# Shaping a nanobody against thiamine-phosphate synthase 1

The target was bacterial thiamine-phosphate synthase 1, an enzyme of vitamin B1 biosynthesis. The site lay where a helix near the end of its chain met a group of neighboring loops.

Target sequence: MNLTIYLITDDKYFKDRDLFNTIEQALQGGVTAVQYRFENKTTRQMYEELVKLRELTRKYNADLVVNDRVDLALAVEADGVHIGKDDLPPEVVRKIVGDKMYIGYTANSLEEVKRAQELPVDYIGFGSIYHTSTKENYKLVGVEALKEAVKISQKPIVCIGGIMPYRVPEVVRAGCRNIAVSSGILGFADVKKAAESIKRAYQETLRMLMLMGKV

Starting nanobody (VHH) sequence: EVQLVESGGGLVKPGGSLRLSCAASGFTFSNYDMAWFRQAPGKEREFVSAILSGGLTFYADSVKGRFTISRDNAKNSLYLQMNSLRAEDTAVYYCAALNINRLPSPDQDSFEYWGQGTLVTVSS

Backbone model:
């Protein structure tokens, strides 16, 4: 499981761009995992795209995560599945997938992070950290809550929501090492360069923390 | 009980090589980033190198190109290959473990577990 630079797809960024060429540019830029997330596609379309994305992510040694659809995740041998509170319960998803893939779970408050410690999930997506136009109805949690979430969680935290290249240093200093991005990569014309900017900001900030960290 | 046990320290001439090992037990090794620190007499402990659970590596400028960090998750082991050793590399070398939910902080020690150290002496 490598979610260091975690690309989340969205319908709005693929209206005028090829899915596979765009994702390949992001992978070339340093994306380590891709979450396939679309709301306006048929199951057959999603399956056909996921078959190709599985090959593409394998080419770059990147993880493939499927949003919501446990059946599609199994069908294409995804590395993980991501679920929220309106999806199948985590216990049910774990029974279906066993040990074959990891399970991500959405938390939108510190209380939800605490409850998620008892669930059979492998990582917790925590957001929205910043204001974002990618989702319509979102809860803003902020950077101070992210610091606390990282402190209290025994499971990996993935920070999400409004993360742009210039915001990466702040979330890394808050203690978050897994950075989910949608508009911060896909909202740019040069997707490869945007992904490179996320990676560079991440690595430089982490290096400074290693050098200057108190021991 | 958690243990980090360093080995492979010793006396070596300038230009020589040593390989340090750190054997870990009592925790899930793949859930930790691993690091080497060193402390010379009369100086503060300083960062040498780190390797994340996912394999990404970091080096202090003073050791880059001479030292190589590696890990073997199947053996719960961390390694430091030290080449082209210099007198200023003389120090006690410590293995440290950082939970993957944490990052280093300028305000407090974020490393959860520390070894006892192994002495490296580089002398003519």
């Amino acid at each position: 499981m490598n979610l260091t630079i975690y690309l989340i797809t969205d319908d709005k960024y693929f209206k005028d761009r090829d899915l596979f060429n765009t994702i390949e540019q992001a992978l070339q830029g340093g994306v380590t995992a891709v979450q396939y997330r679309f709301e306006n596609k048929t199951t057959r379309q999603m399956y056909e795209e996921l078959v190709k994305l599985r090959e593409l992510t394998r080419k770059y040694n990147a993880d493939l995560v499927v949003n919501d659809r446990v059946d599609l995740a199994l069908a294409v041998e995804a590395d993980g599945v991501h679920i929220g509170k309106d999806d199948l319960p985590p216990e049910v998803v774990r029974k279906i997938v066993g040990d074959k893939m990891y399970i991500g779970y959405t938390a939108n408050s510190l209380e939800e992070v605490k409850r998620a410690q008892e669930l059979p999930v492998d990582y917790i997506g925590f957001g929205s950290i910043y204001h974002t136009s990618t989702k319509e109805n979102y809860k803003l949690v902020g950077v101070e809550a992210l610091k606390e979430a990282v402190k209290i969680s025994q499971k990996p935290i993935v920070c999400i929501g409004g993360i742009m290249p210039y915001r990466v240093p702040e979330v890394v200093r808050a203690g978050c090492r897994n950075i989910a991005v949608s508009s911060g990569i896909l909202g740019f014309a040069d997707v490869k360069k945007a992904a490179e900017s996320i990676k560079r900001a991440y690595q430089e900030t982490l290096r400074m923390l290693m050098l200057m960290g108190k021991v | 009980e958690v243990q980090l046990v360093e080995s492979g320290g010793g006396l070596v001439k300038p230009g020589g090589s040593l390989r340090l090992s750190c054997a870990a037990s009592g925790f899930t090794f793949s859930n930790y980033d691993m690091a080497w620190f060193r402390q010379a007499p009369g100086k503060e402990r300083e960062f040498v190198s780190a390797i994340l659970s996912g394999g990404l590596t970091f080096y202090a400028d003073s050791v880059k190109g001479r030292f190589t960090i590696s890990r073997d998750n199947a053996k719960n082991s961390l390694y430091l290959q030290m080449n082209s050793l210099r007198a200023e590399d003389t120090a006690v070398y410590y293995c440290a473990a950082l939970n993957i939910n944490r990052l280093p902080s300028p305000d407090q020690d974020s490393f959860e577990y520390w070894g006892q150290g192994t002495l490296v002496t580089v002398s003519s």

The target's helix offered the hydrophobic side chains of L206, L209 and M210, with Q203 and R207 alongside. Nearby were the positively charged R177 and a largely polar stretch from V150 to I157. Residues are numbered sequentially along each chain, with no antibody numbering scheme, and CDR1, CDR2 and CDR3 are the nanobody's variable loops.

Every structure here was predicted, and every binding outcome was inferred from those models without being measured. Each variant was built on, and compared with, the best design up to that point, called the current lead.

1. F58->Y added a hydroxyl to a ring in the binder's CDR2 that rested against the target's L206 and R207. The substitution was predicted to impair binding severely, and the starting design stayed the current lead. The variant could not be placed reliably on the target, so its contacts were unknown. The ring may have occupied a snug spot with no room or hydrogen-bonding partner for a polar tip.

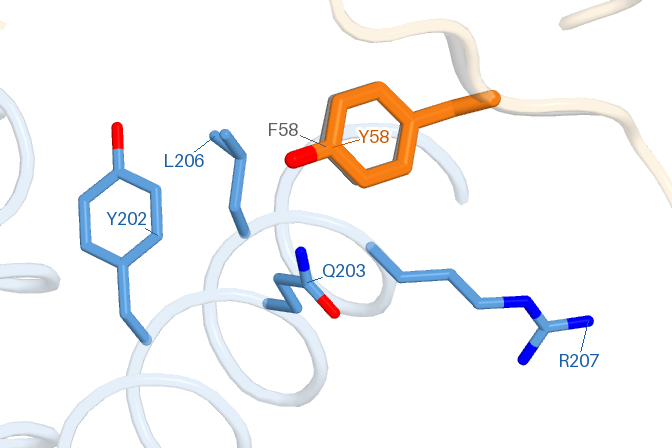
F58->Y is overlaid on the earlier pose, with the old side chain in gray, the new one in orange and target residues Y202, Q203, L206 and R207 in blue. Here and below, any dashes link polar atoms that lie close in one sampled model; some don't hold up in repeat predictions, and the text doesn't count them.

2. In CDR3, L103->P replaced a leucine that lay against the target's V172, G175, R177 and L209. Predicted binding was greatly impaired, and no trustworthy arrangement of the complex emerged. Proline has less reach than leucine, restricts the backbone and lacks an amide hydrogen, so it could have both removed packing and distorted the loop.

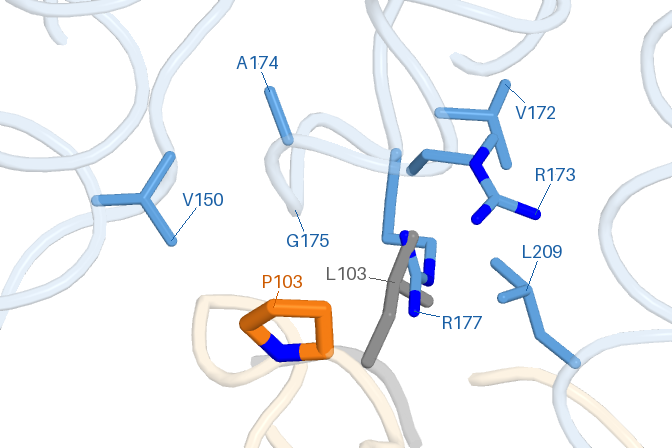
L103->P is shown among target residues including V172, G175, R177 and L209.

3. The binder's D33, in CDR1, formed a salt bridge with the target's R177, and D33->Y exchanged its carboxylate for an aromatic ring. This was predicted to impair binding sharply. The model gave no dependable view of the new contacts. Tyrosine can stack against arginine, but that possibility apparently did not compensate for losing a compact, oppositely charged partner.

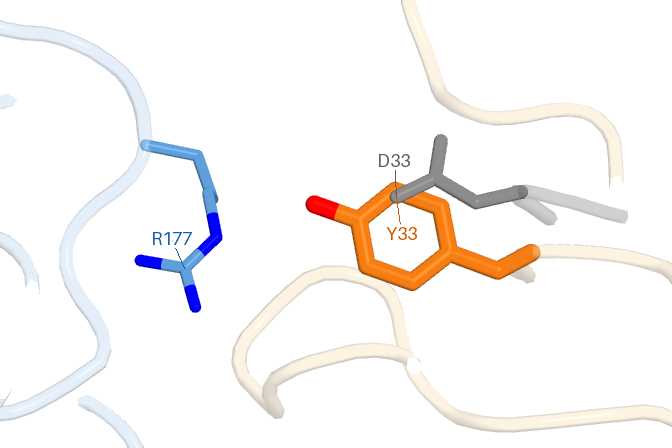
D33->Y appears beside the target's R177.

4. D33->N gave the same partner of the target's R177 a neutral amide of nearly identical size. The prediction was again a large impairment of binding, with the nanobody's placement left uncertain. Because asparagine keeps aspartate's shape and can still form hydrogen bonds, this comparison suggested that the negative charge itself mattered.

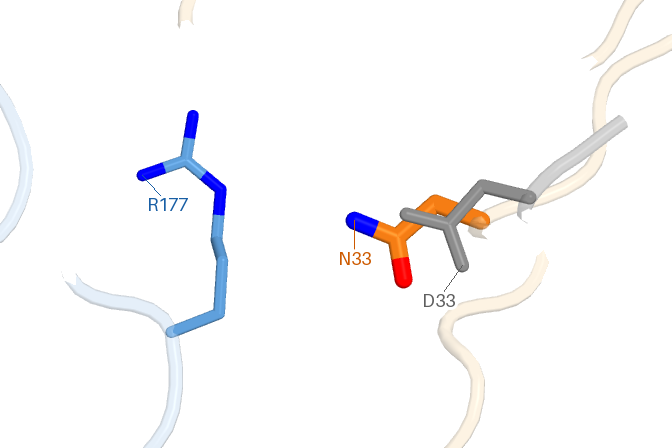
The target's R177 is drawn with the D33->N substitution.

5. N101->L altered a CDR3 residue that hydrogen-bonded to the backbone of the target's Q154 and leaned on K155. Leucine was predicted to impair binding heavily. No credible docked structure resulted, but chemistry offered a likely reason: leucine's side chain cannot form hydrogen bonds, so it would cover polar backbone groups without satisfying them.

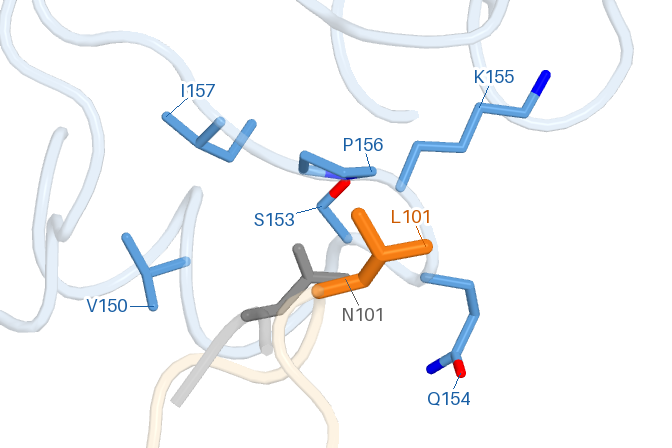
N101->L is overlaid on the earlier pose near the target's V150 and S153 through I157.

6. Y59->L put a smaller, aliphatic side chain at a CDR2 position that only grazed the target's R207. Predicted binding was essentially unchanged, and the substitution was not kept. The leucine made no consistent contact with the target. Although it sat next to the binder's F58 in sequence, this position seemed to contribute little to the interface.

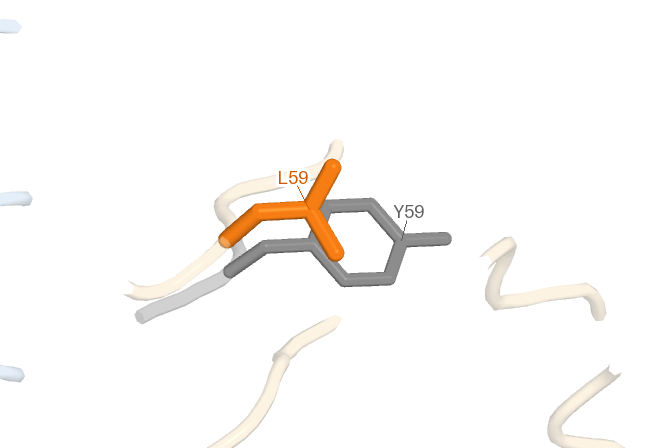
Y59->L is shown with no target residue close enough to draw.

7. With D33->W, the largest aromatic side chain took the place of the CDR1 aspartate that paired with the target's R177. It was predicted to impair binding strongly, leaving the starting design as the current lead. The complex had no well-defined geometry. Bulk may have added to the problem, but the simplest explanation for tyrosine, asparagine and tryptophan together was that each removed the salt bridge.

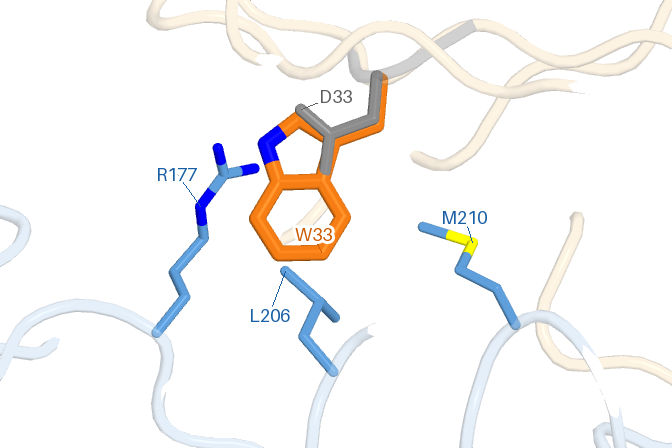
D33->W is overlaid on the earlier pose with the target's R177, L206 and M210.

8. P106->R introduced a long, positively charged side chain into CDR3, where proline had only brushed the target's L209, M212, G213 and K214. The substitution was predicted to improve binding greatly, and this variant became the current lead. The arginine lay against the target's M210 and K214, and the whole nanobody shifted. New contacts joined binder N31 to target P156, binder L56 to target R207, and binder P104 to target R177. Meanwhile, the framework residues F37 and R45 left the target's V215, and F47 left its M210. Charge pairing was an unlikely explanation, since the arginine sat near the similarly charged K214. More plausibly, its long side chain supplied packing while the removal of proline let the loop settle differently.

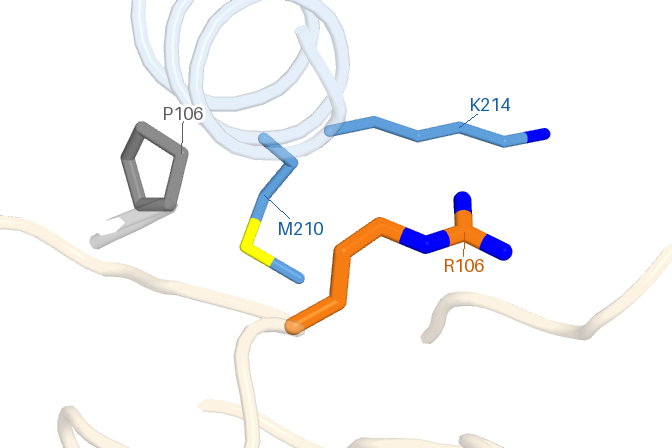
P106->R is shown with the target's M210 and K214.

9. In the current lead, the CDR3 residue P104 nestled among the target's R177, L206, L209 and M210, and P104->M swapped its ring for a flexible hydrophobic chain. A severe impairment of binding was predicted. The variant found no reliable position on the target. Hydrophobicity alone was apparently insufficient, and proline may have both fitted this space and held the loop in a useful shape.

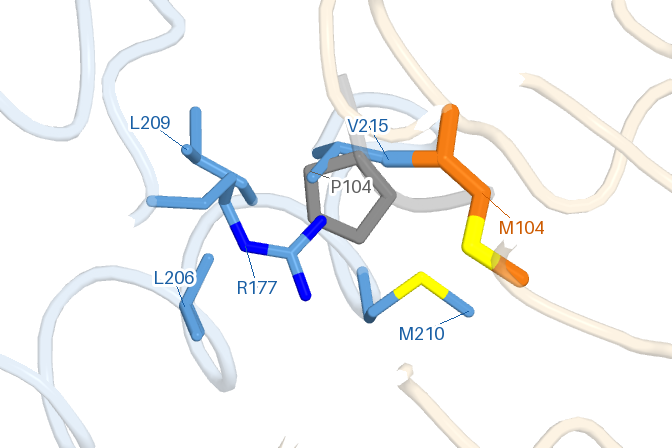
P104->M appears with target residues R177, L206, L209, M210 and V215.

10. L103->E placed a negative charge at a CDR3 position that now made only light contact with the target's V172, R173, G175, R177 and L209. Despite the nearby arginines, glutamate was predicted to impair binding greatly. Its contacts could not be established, and leucine's faint ones did not readily explain so large a loss. Taken with the proline variant, the result suggested that leucine helped support the loop in a partly sheltered spot, where a charge would be costly to bury.

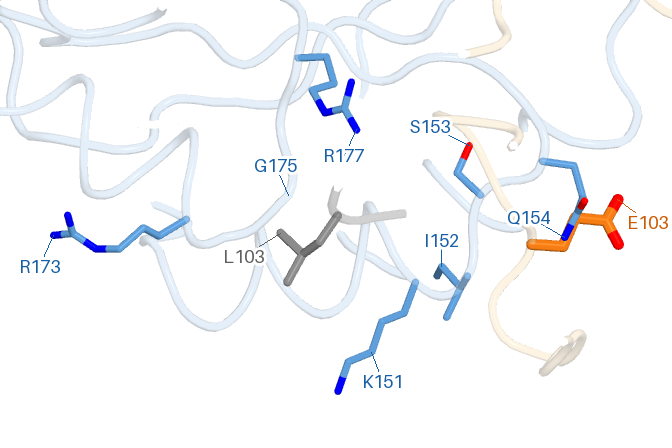
L103->E is overlaid on the earlier pose near target residues including Q154, R173, G175 and R177.

11. The CDR2 residue L56 lay along the target's helix at Q203, L206 and R207, and L56->Q made it polar. Binding was predicted to stay about the same, so the current lead kept its leucine. Glutamine still touched the target's Q203 and added a hydrogen bond to its backbone, but no longer rested against L206 or R207. The new bond may have roughly offset the lost packing.

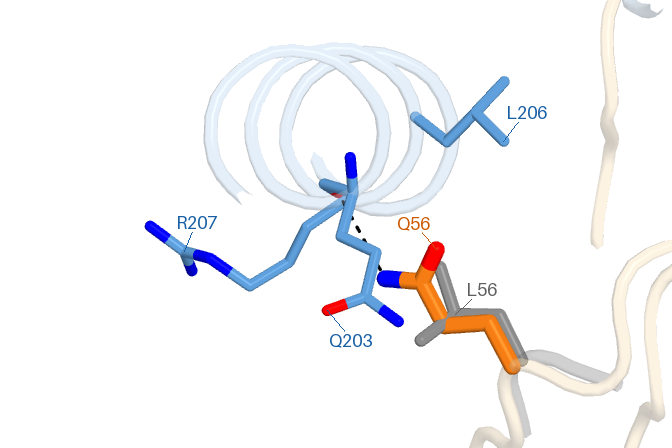
L56->Q is drawn alongside the target's Q203, L206 and R207.

12. N31->Y enlarged a CDR1 residue that sat against the target's P156. This made no appreciable difference to predicted binding and was not carried forward. Tyrosine preserved that contact, reached the target's M1 and hydrogen-bonded to the backbone of its D122. The additions brought no evident benefit, perhaps because they lay at the rim of the interface, where water competes for hydrogen bonds.

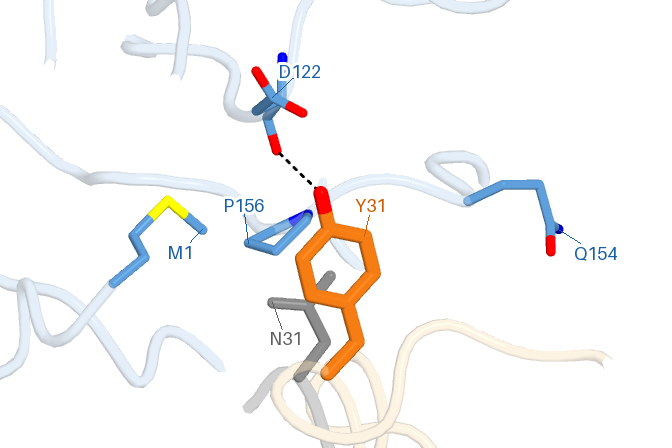
N31->Y is shown with target residues M1, D122, Q154 and P156.

13. R106->N shortened and neutralized the CDR3 side chain that lay against the target's M210 and close to the positive charge of K214. The change was predicted to impair binding substantially, and arginine stayed. Asparagine only skimmed the target's L209, while the binder's L56 lost its contact with the target's R207. Any relief from charge repulsion seemed to be outweighed by the lost reach. This also suggested that the earlier gain at position 106 depended on arginine's side chain, beyond the simple removal of proline.

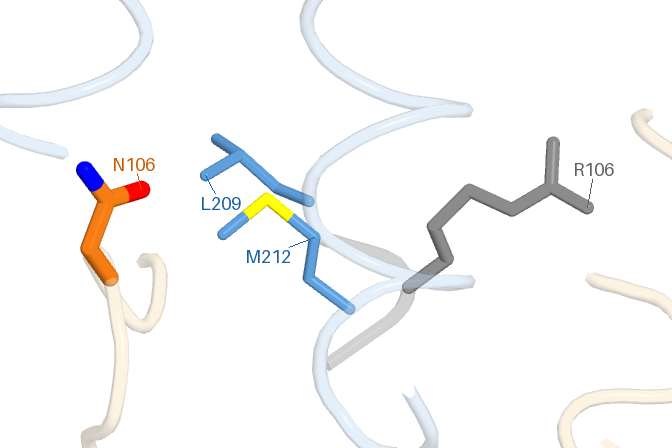
R106->N appears with the target's L209 and M212.

14. L52->W installed a broad aromatic ring in CDR2, where leucine touched the target's L206. Predicted binding was markedly impaired, a large loss that left the current lead in place. Tryptophan contacted both L206 and M210 on the target, and the binder's N101 gained a hydrogen bond to the backbone of target I157. However, the binder's R106 came away from target K214. These changes did not clearly account for the size of the loss, though the larger ring may have strained the fit against the helix.

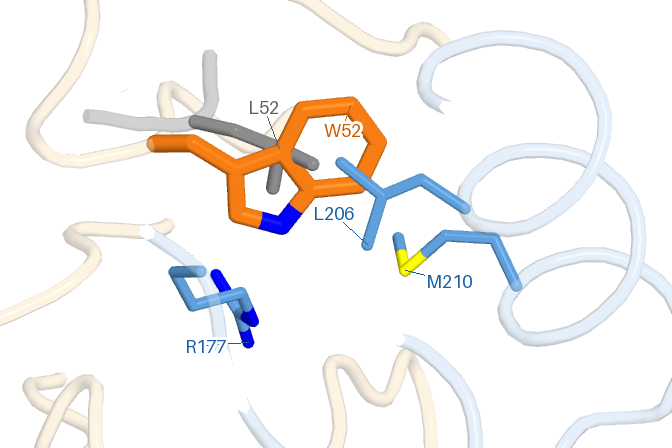
L52->W is drawn with the target's R177, L206 and M210.

15. N99->H brought an imidazole ring to a CDR3 position where asparagine made only glancing contact with the target's Q154. Histidine was predicted to improve binding, and the variant became the current lead. The new residue formed a hydrogen bond to the backbone of Q154. Its somewhat longer reach probably let it close a gap that asparagine could not.

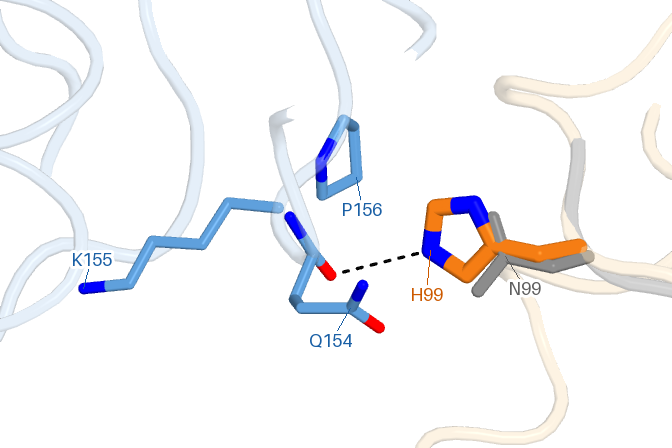
N99->H is shown beside the target's Q154, K155 and P156.

The best design overall combined P106->R with N99->H and was predicted to bind far better than the starting nanobody, with a confidently modelled interface.

Final nanobody sequence: EVQLVESGGGLVKPGGSLRLSCAASGFTFSNYDMAWFRQAPGKEREFVSAILSGGLTFYADSVKGRFTISRDNAKNSLYLQMNSLRAEDTAVYYCAALHINRLPSRDQDSFEYWGQGTLVTVSS

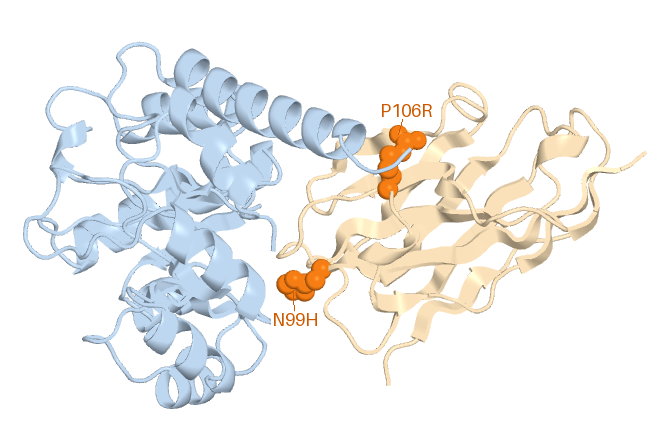
The whole final complex is shown with the target in pale blue, the binder in pale orange and the side chains that differ from the start as orange spheres.

For this target, the predictions favored a binder that matched each part of the site with suitable chemistry. The target's R177 called for a compact negative partner, supplied by the binder's D33. The target's loop around Q154 called for polar side chains able to reach its backbone. In the final model, the binder's H99 hydrogen-bonded to that backbone at Q154 and its N101 did so at S153, K155 and I157, while its I100 rested against the target's P156 and R177.

Along the target's helix, the predictions favored closely fitted packing from the binder's L52, F58 and P104, joined by a long arginine at 106 that reached the target's M210. They also favored keeping leucine at binder position 103, however light its contacts looked. Binder positions 31, 56 and 59 each tolerated the one substitution tried, without a predicted gain.

The changes to avoid, by these predictions, were removing the binder's charge at 33, making 101 hydrophobic, putting proline or an acid at 103, trading the rigid P104 for a flexible chain, shortening R106, and adding bulk at 52 or a hydroxyl at 58. Extra contacts alone did not ensure better predicted binding. The gains came where a residue that had scarcely reached the target gave way to one that could engage it.